# Substitutions in a nanobody against a Bacteroidota/Chlorobiota group toxin

The target, a toxin from the Bacteroidota/Chlorobiota group: MAEYKLTNKAVEDISKIWDYTFEVWSENQADKYYDELISNCQEIAENPDLRKSYEGISKQLLGMKANRHIIFYRTLSESYVEITRILHERMDLKKRITE

The starting nanobody, numbered sequentially along its chain: QVQLVESGGGLVQAGGSLRLSCAASGFTFGRSMLGWYRQAPGKQRELVAAIIPRRKKWYADFVEGRFTISRGNAKNTVYLQMNSLSVEDTAVYYCATWYARSPYDDEYYWGQGTQVTVSS

Computed backbone of the complex, before any changes:
């Protein structure tokens, strides 16, 4: 089965996303969004070649949009990926436009 | 004020065990990530184990099933049970957490560290 692992920073990223979602919305929403991000990590592992290249940021870096975040990763082997970061795609740009 | 105080470090023979404790105060216990980091001389601090959202546990690859992170719900304490220790586990171990005030906030809270020394 295809596998993924989270780097130290990705573990921190997803945990901070949970905390922020909890603070702004609710525990239920934070759990739901966390589970969606984890599910998307598994989807990446299963189909790693179907995603966008972010080589302009870093060599061999790929990304998949998951709701409001981009899950960044690199392929370690044909069936194994490393999730490097999980970052908000549009922090403040949408906010500033609508204000 | 967030305070984190580690204890339980010491000198132990290779193959031995230690249990580290972190006493935490000044934040809502059990809300966010609580983690154990370590730093060997001349190396960067690295995450060893963490309790993450959904009451899940995360371990670095080098742990290889030898360590167990846990917390006492009736105590503001997080534990790291360390078994089958080797000399490569020699480091200062830190307990850490953070509190997210914004999506970009990286405010970490660290303890002072507890030394673990493994002799062969």
């Amino acid at each position: 089965m295809a596998e993924y692992k989270l780097t130290n920073k990705a573990v921190e990223d997803i945990s901070k996303i949970w905390d922020y979602t909890f603070e702004v919305w609710s525990e239920n929403q934070a759990d739901k969004y966390y589970d969606e991000l984890i599910s998307n990590c598994q989807e990446i592992a299963e189909n790693p070649d179907l995603r966008k290249s972010y080589e302009g940021i870093s060599k061999q870096l790929l990304g998949m949009k998951a709701n409001r975040h981009i899950i960044f990763y690199r392929t370690l082997s044909e069936s194994y990926v490393e999730i490097t970061r999980i970052l908000h795609e549009r922090m403040d740009l949408k906010k500033r436009i609508t204000e | 004020q967030v305070q984190l105080v580690e204890s339980g470090g010491g000198l132990v023979q290779a193959g031995g065990s230690l249990r580290l404790s972190c006493a935490a105060s000044g934040f809502t216990f059990g809300r966010s990530m609580l983690g154990w980091y370590r730093q060997a001389p001349g190396k960067q601090r690295e995450l060893v184990a963490a309790i993450i959202p959904r009451r899940k546990k995360w371990y670095a690859d080098f742990v290889e099933g030898r360590f167990t992170i846990s917390r006492g719900n009736a105590k503001n304490t997080v534990y790291l049970q360390m078994n089958s220790l080797s000399v490569e586990d020699t480091a200062v171990y830190y307990c850490a957490t953070w509190y997210a005030r914004s999506p970009y906030d990286d405010e970490y809270y660290w303890g002072q560290g507890t030394q673990v020394t493994v002799s062969s």

Every structure here, and every gain, loss or tie, is computed rather than measured.

## Round 1: I52V

The starting nanobody is the first template. Its CDR2 residue Ile52 grazes target Val11, Ser15 and Tyr34. The predicted consequence of I52V for complex formation is a loss. Valine no longer reaches Tyr34, suggesting that even this light contact is useful.

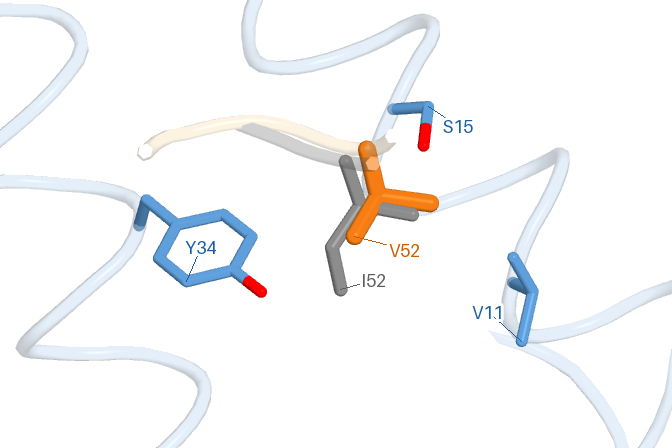
I52V beside target Val11, Ser15 and Tyr34, with the old side chain gray, the new one orange and target residues blue. Each close-up shows one of several predicted models, with close polar atoms joined by dashes; some don't hold up in repeat predictions, and the text doesn't count them.

## Round 2: I52N

The same lightly packed Ile52 becomes a polar amide. In the predictions, the I52N mutant looks like a large step backward. No reliable bound arrangement emerges, perhaps because asparagine sheds water here without finding hydrogen-bond partners.

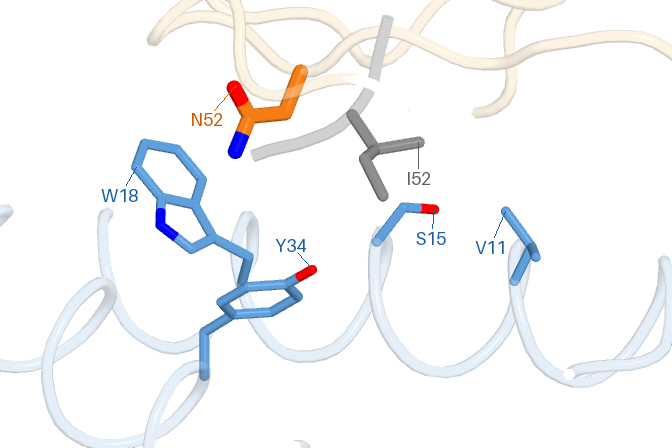
I52N among target Val11, Ser15, Trp18 and Tyr34.

## Round 3: W58Y

CDR2's Trp58 rests against target Asn8 and Val11. Compared with the template, the binder carrying W58Y shows a loss of predicted affinity. Its placement is uncertain, but the smaller ring may cover this patch less well.

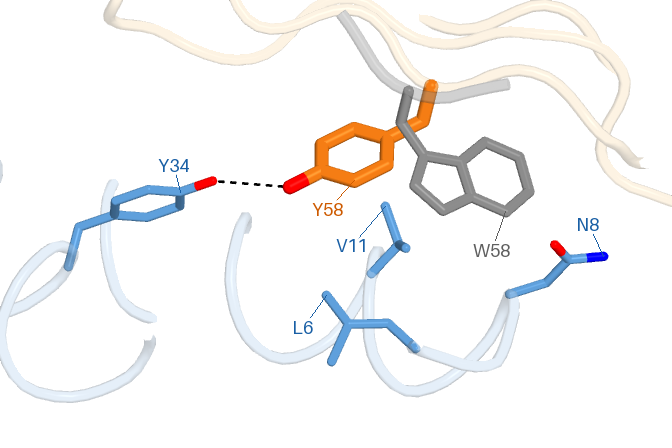
W58Y near target Leu6, Asn8, Val11 and Tyr34.

## Round 4: I52T+R54P+D105R

Besides Ile52, this round changes Arg54, which forms salt bridges with target Asp31 and Asp35, and Asp105, which has no stable partner. With I52T+R54P+D105R, predicted affinity falls. The complex cannot be modelled reliably, though losing the arginine's charge and the isoleucine's hydrophobic bulk could both contribute.

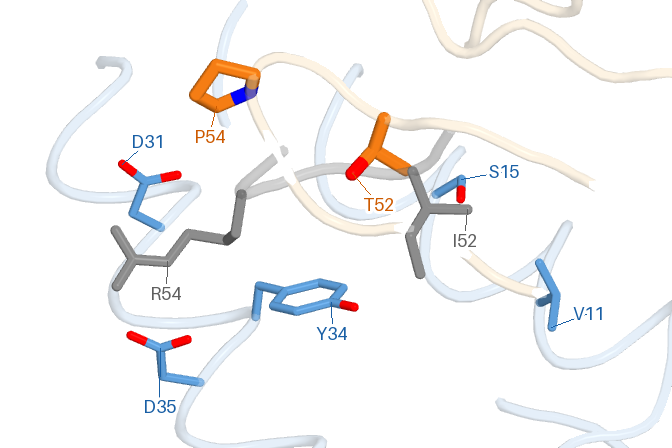
R54P and I52T, overlaid on the template's pose, with target Val11, Ser15, Asp31, Tyr34 and Asp35.

## Round 5: S102R

CDR3's Ser102 brushes target Tyr20. S102R makes essentially no difference to predicted complex formation. Arginine only skims the same ring, so its length and charge apparently go unused. Serine stays.

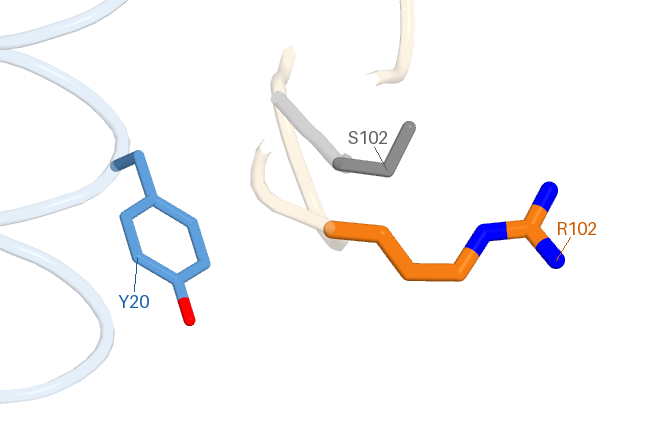
S102R beside target Tyr20.

## Round 6: R54K+Y99F+P103S

Binder Arg54 pairs with target Asp31 and Asp35, Tyr99 hydrogen-bonds to target Glu23, and Pro103 lies against target Tyr20. The R54K+Y99F+P103S mutant looks like a wash in the predictions and is set aside. Lysine keeps the Asp35 bridge and serine the Tyr20 contact. Phenylalanine loses the Glu23 bond, possibly offset by a new one from the binder's Ala100 backbone to target Asp19.

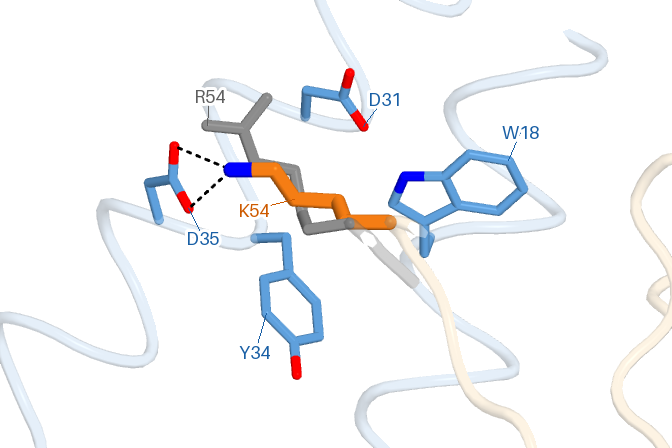
R54K with target Trp18, Asp31, Tyr34 and Asp35.

## Round 7: I52H+P53H+D106R

Ile52's neighbour Pro53 sits against target Ser15, Trp18 and Tyr34, while CDR3's Asp106 forms a salt bridge with target Lys16. Relative to the template, I52H+P53H+D106R brings a large loss of predicted affinity. No dependable pose results. The histidines may crowd the target helix, and arginine may repel Lys16.

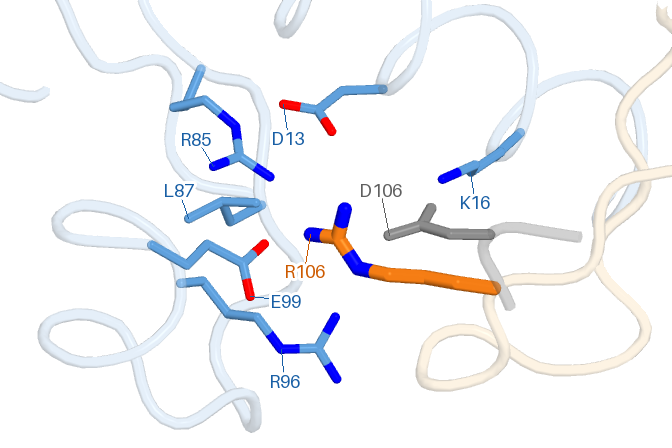
D106R with target Asp13, Lys16, Arg85, Arg96 and Glu99.

## Round 8: S32N

CDR1's Ser32 just reaches target Asp19. With S32N, predicted affinity stays about where it was. Asparagine finds no lasting partner, and although the binder's Ala100 backbone gains a bond to Asp19, there is no evident benefit. The template is unchanged.

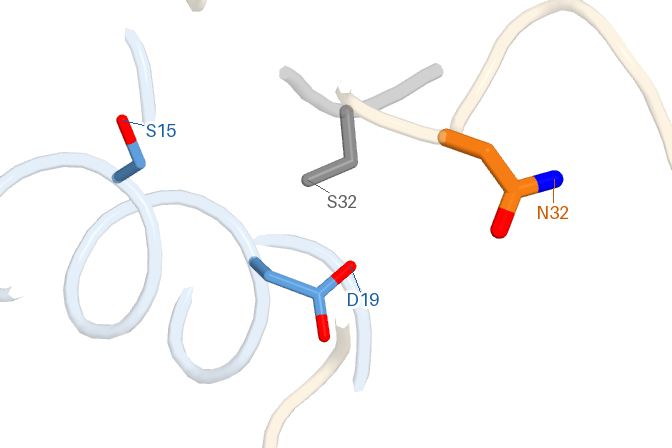
S32N near target Ser15 and Asp19.

## Round 9: S32H+A100V+Y104L

All three binder residues make only glancing contacts: Ser32 with target Asp19, Ala100 with target Lys16, Asp19 and Tyr20, and Tyr104 with target Met91. For complex formation, the predicted result of S32H+A100V+Y104L is a gain, and this becomes the template.

Val100 now presses against Lys16 and Tyr20. Leu104 settles against target His88, Arg90 and Met91, and a backbone hydrogen bond links it to target Arg96. His32 remains peripheral. Better CDR3 packing is the likely reason, although no substitution is tested alone.

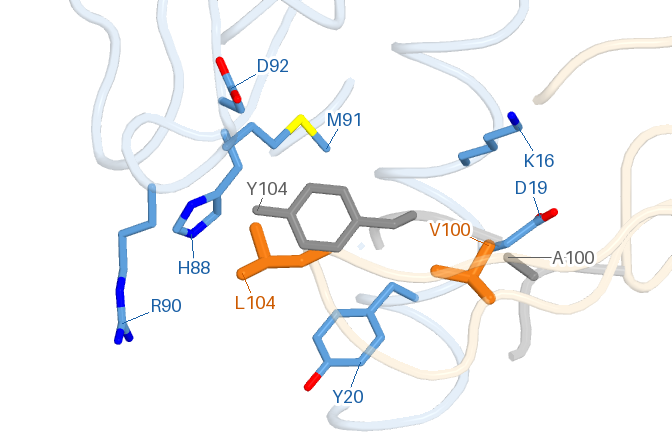
Y104L and A100V with target Lys16, Tyr20, His88, Arg90 and Met91.

## Round 10: D106F

Binder Asp106 both lies along target Lys16 and pairs with its charge. As modelled, the D106F mutant looks like a step backward. Phenylalanine still touches the lysine but cannot form a salt bridge, and binder Val100 and Pro103 each lose a contact. The negative charge probably matters here.

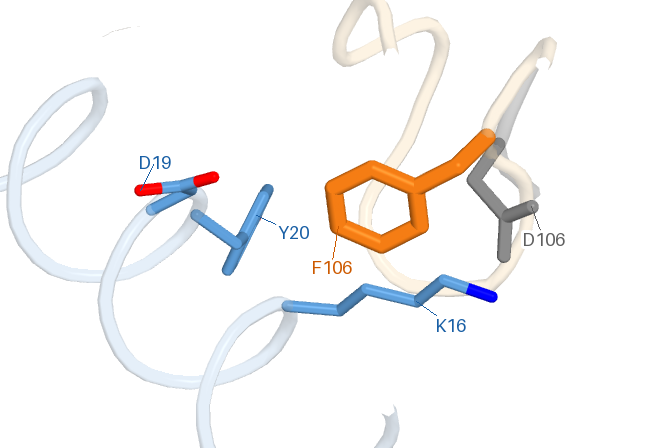
D106F with target Lys16, Asp19 and Tyr20.

## Round 11: R31N+H32A+R54N

Binder Arg31 bridges to target Glu23, His32 grazes target Asp19, and Arg54 pairs with target Asp31 and Asp35. Compared with the template, the binder carrying R31N+H32A+R54N shows a large loss of predicted affinity. Asn31 meets target Phe22, Ala32 stays marginal, and Asn54 hardly reaches target Glu27. Removing both positive charges from this acidic face is a plausible cause.

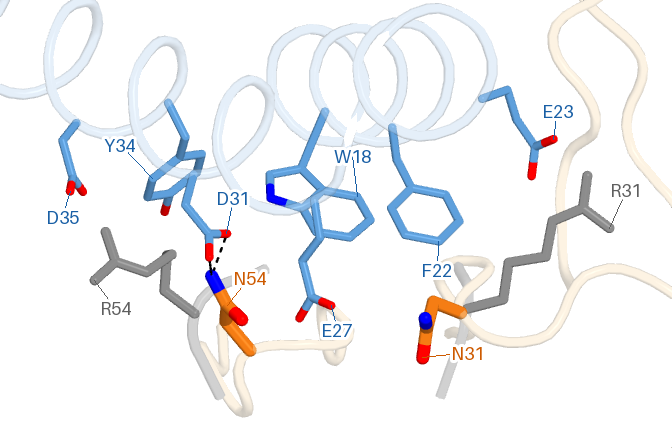
R31N and R54N with target Phe22, Glu23, Glu27, Asp31 and Asp35.

## Round 12: K56R+L104I+D106R

Binder Lys56 has no regular partner, Leu104 covers target His88, Arg90 and Met91, and Asp106 holds target Lys16. With K56R+L104I+D106R, predicted affinity falls sharply. The structure is too uncertain to read, but the charge reversal shared with round 7 is a reasonable suspect.

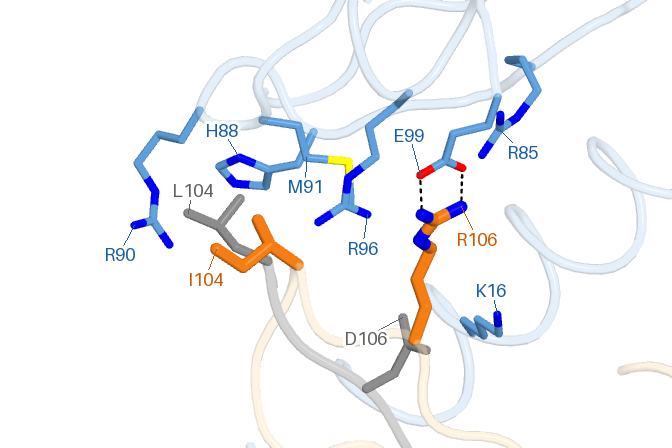
L104I and D106R with target Lys16, His88, Arg90, Met91 and Arg96.

## Round 13: R31N+H32R+L104T

Binder Arg31 pairs with target Glu23, His32 skims target Asp19, and Leu104 occupies the patch around target Met91. R31N+H32R+L104T leaves predicted complex formation about the same and is not carried forward. Arg32 takes over the Glu23 bridge, Asn31 leans on target Trp18 and Phe22, and Thr104 keeps leucine's contacts. It seems either CDR1 position can supply the charge.

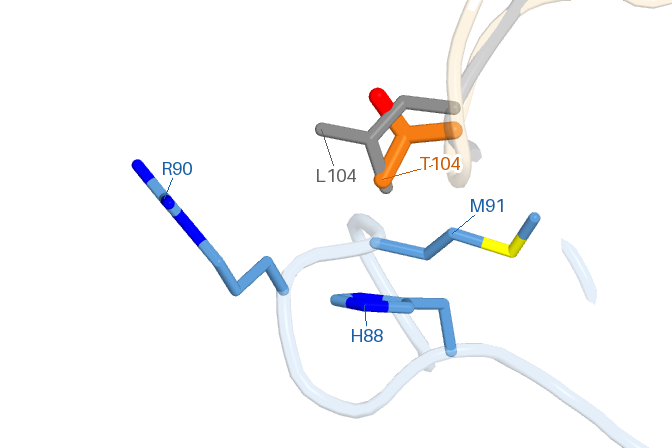
L104T with target His88, Arg90 and Met91.

## Round 14: W58Y+L104F+D105T

Binder Trp58 contacts target Asn8 and Val11, Leu104 contacts target His88, Arg90 and Met91, and Asp105 is unengaged. In the predictions, the W58Y+L104F+D105T mutant looks like a major setback. Tyr58 gains a hydrogen bond to target Tyr34 but leaves Asn8, while Phe104 loses Arg90 and Met91. Tyr58 is already unfavorable alone, and a ring at 104 may fit poorly, as the original tyrosine also suggests.

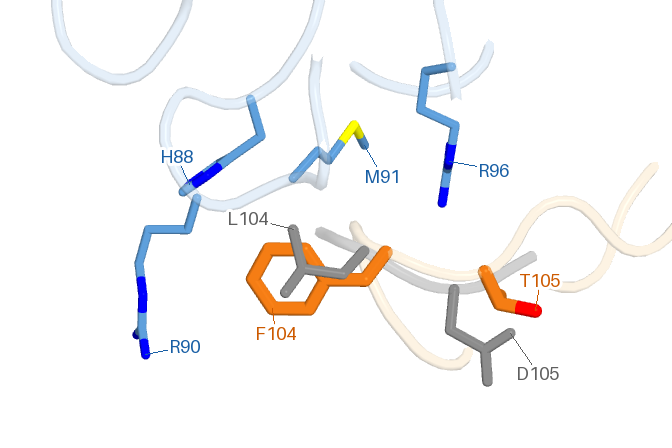
L104F and D105T with target His88, Arg90, Met91 and Arg96.

## Round 15: P53A

CDR2's Pro53 lies against target Ser15, Trp18 and Tyr34. Against the template, the binder carrying P53A shows a gain in predicted affinity and replaces it.

Alanine retains Trp18 and Tyr34, and binder Ile52 closes onto Ser15. Binder Arg54 leaves target Asp31 and Tyr34 for Trp18 and Phe22, and now pairs with target Glu27. Removing the rigid proline ring probably lets the loop settle more comfortably.

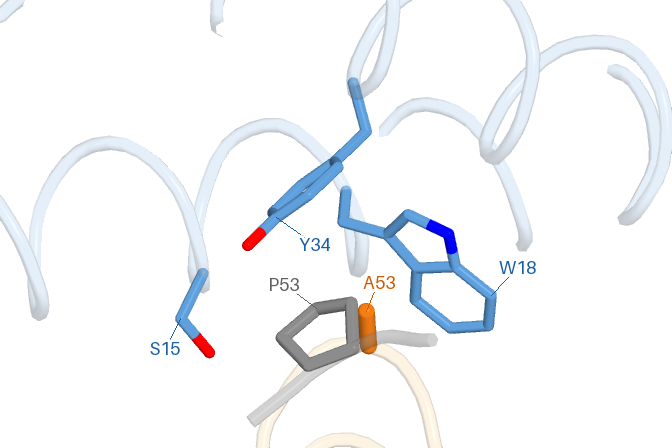
P53A with target Ser15, Trp18 and Tyr34.

## Round 16: R54K+S102I+P103T

Binder Arg54 spans target Trp18, Phe22 and Glu27, Ser102 brushes target Tyr20, and Pro103 meets target Tyr20 and His88. With R54K+S102I+P103T, predicted affinity drops steeply. None of the new residues holds a contact. Lysine, tolerated in round 6, may suit the new surroundings of position 54 less well, but the CDR3 substitutions could equally be responsible.

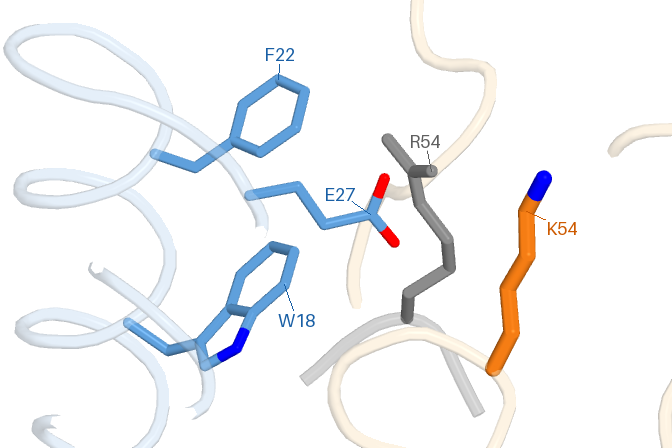
R54K with target Trp18, Phe22 and Glu27.

## Round 17: W98F+P103E+Y108W

In CDR3, Trp98 covers target Glu12, Ser15 and Lys16 and hydrogen-bonds to target Asp19. Pro103 touches target Tyr20 and His88, and Tyr108 hydrogen-bonds to Glu12 and Lys16. The predicted effect of W98F+P103E+Y108W on complex formation is a gain, making this the template.

Glu103 keeps proline's contacts while adding a hydrogen bond to His88 and a salt bridge to target Arg90. Phe98 lies on Ser15, Lys16 and Asp19, and Trp108 on Glu12 and Lys16, both without the earlier hydrogen bonds. The new charge pair and rearranged rings may each help, but their shares cannot be separated.

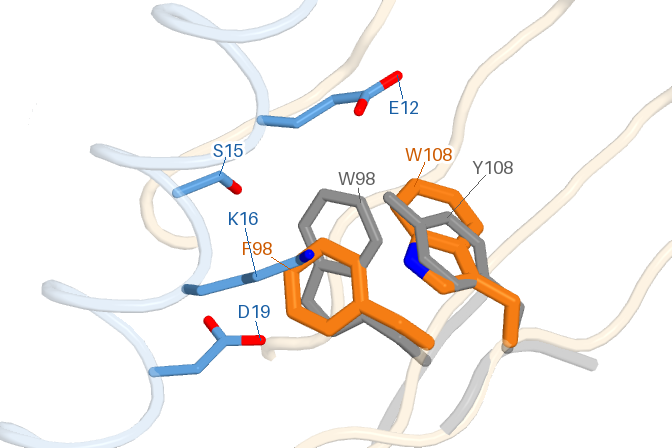
W98F and Y108W with target Glu12, Ser15, Lys16 and Asp19.

## Round 18: R54S+K56F+E103H

Binder Arg54 and Glu103 bridge to target Glu27 and Arg90 respectively, and Lys56 now rests on target Tyr34. As modelled, the R54S+K56F+E103H mutant looks like a step backward. Phe56 spreads over target Trp18, Asp31 and Tyr34, but Ser54 disengages and His103 retains only packing. The added surface apparently does not repay the lost salt bridges.

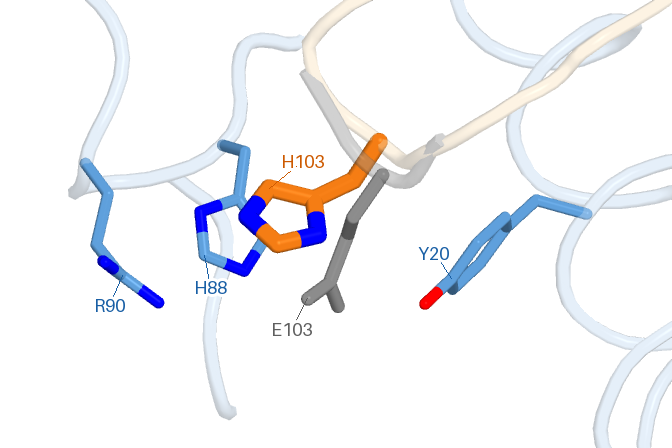
E103H with target Tyr20, His88 and Arg90.

## The final design

The best design is the round 17 template, carrying S32H+P53A+W98F+A100V+P103E+Y104L+Y108W. It is predicted to be far better than the start, and its interface is modelled with confidence.

Its sequence: QVQLVESGGGLVQAGGSLRLSCAASGFTFGRHMLGWYRQAPGKQRELVAAIIARRKKWYADFVEGRFTISRGNAKNTVYLQMNSLSVEDTAVYYCATFYVRSELDDEWYWGQGTQVTVSS

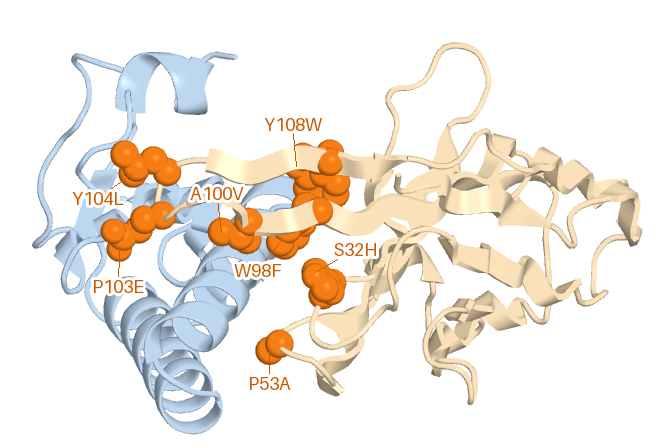
The final complex, with the target pale blue, the binder pale orange and side chains that differ from the start as orange spheres.

## What this target wants from a binder

Along the target helices, the predictions favor hydrophobic side chains of particular sizes. In CDR2, single substitutions support Ile52 against target Val11, Ser15 and Tyr34, a small Ala53 against target Trp18, and a broad Trp58 over Val11. In CDR3, combined substitutions support aromatic rings at 98 and 108 and valine at 100, all around target Lys16. At 104, leucine or threonine covers target His88, Arg90 and Met91 more fully than the aromatic residues tried.

They also favor matched charges: arginine at binder 31 or 32 for target Glu23, Arg54 and Arg55 for the acidic patch around target Glu27, Asp106 for target Lys16, and Glu103 for target Arg90. Framework residues Tyr37, Leu47 and Asp61 contact the target too, but are untested.

The predictions argue against shrinking position 52 or making it polar, putting tyrosine at 58, removing or reversing the charge at 106, and giving up salt bridges for extra packing.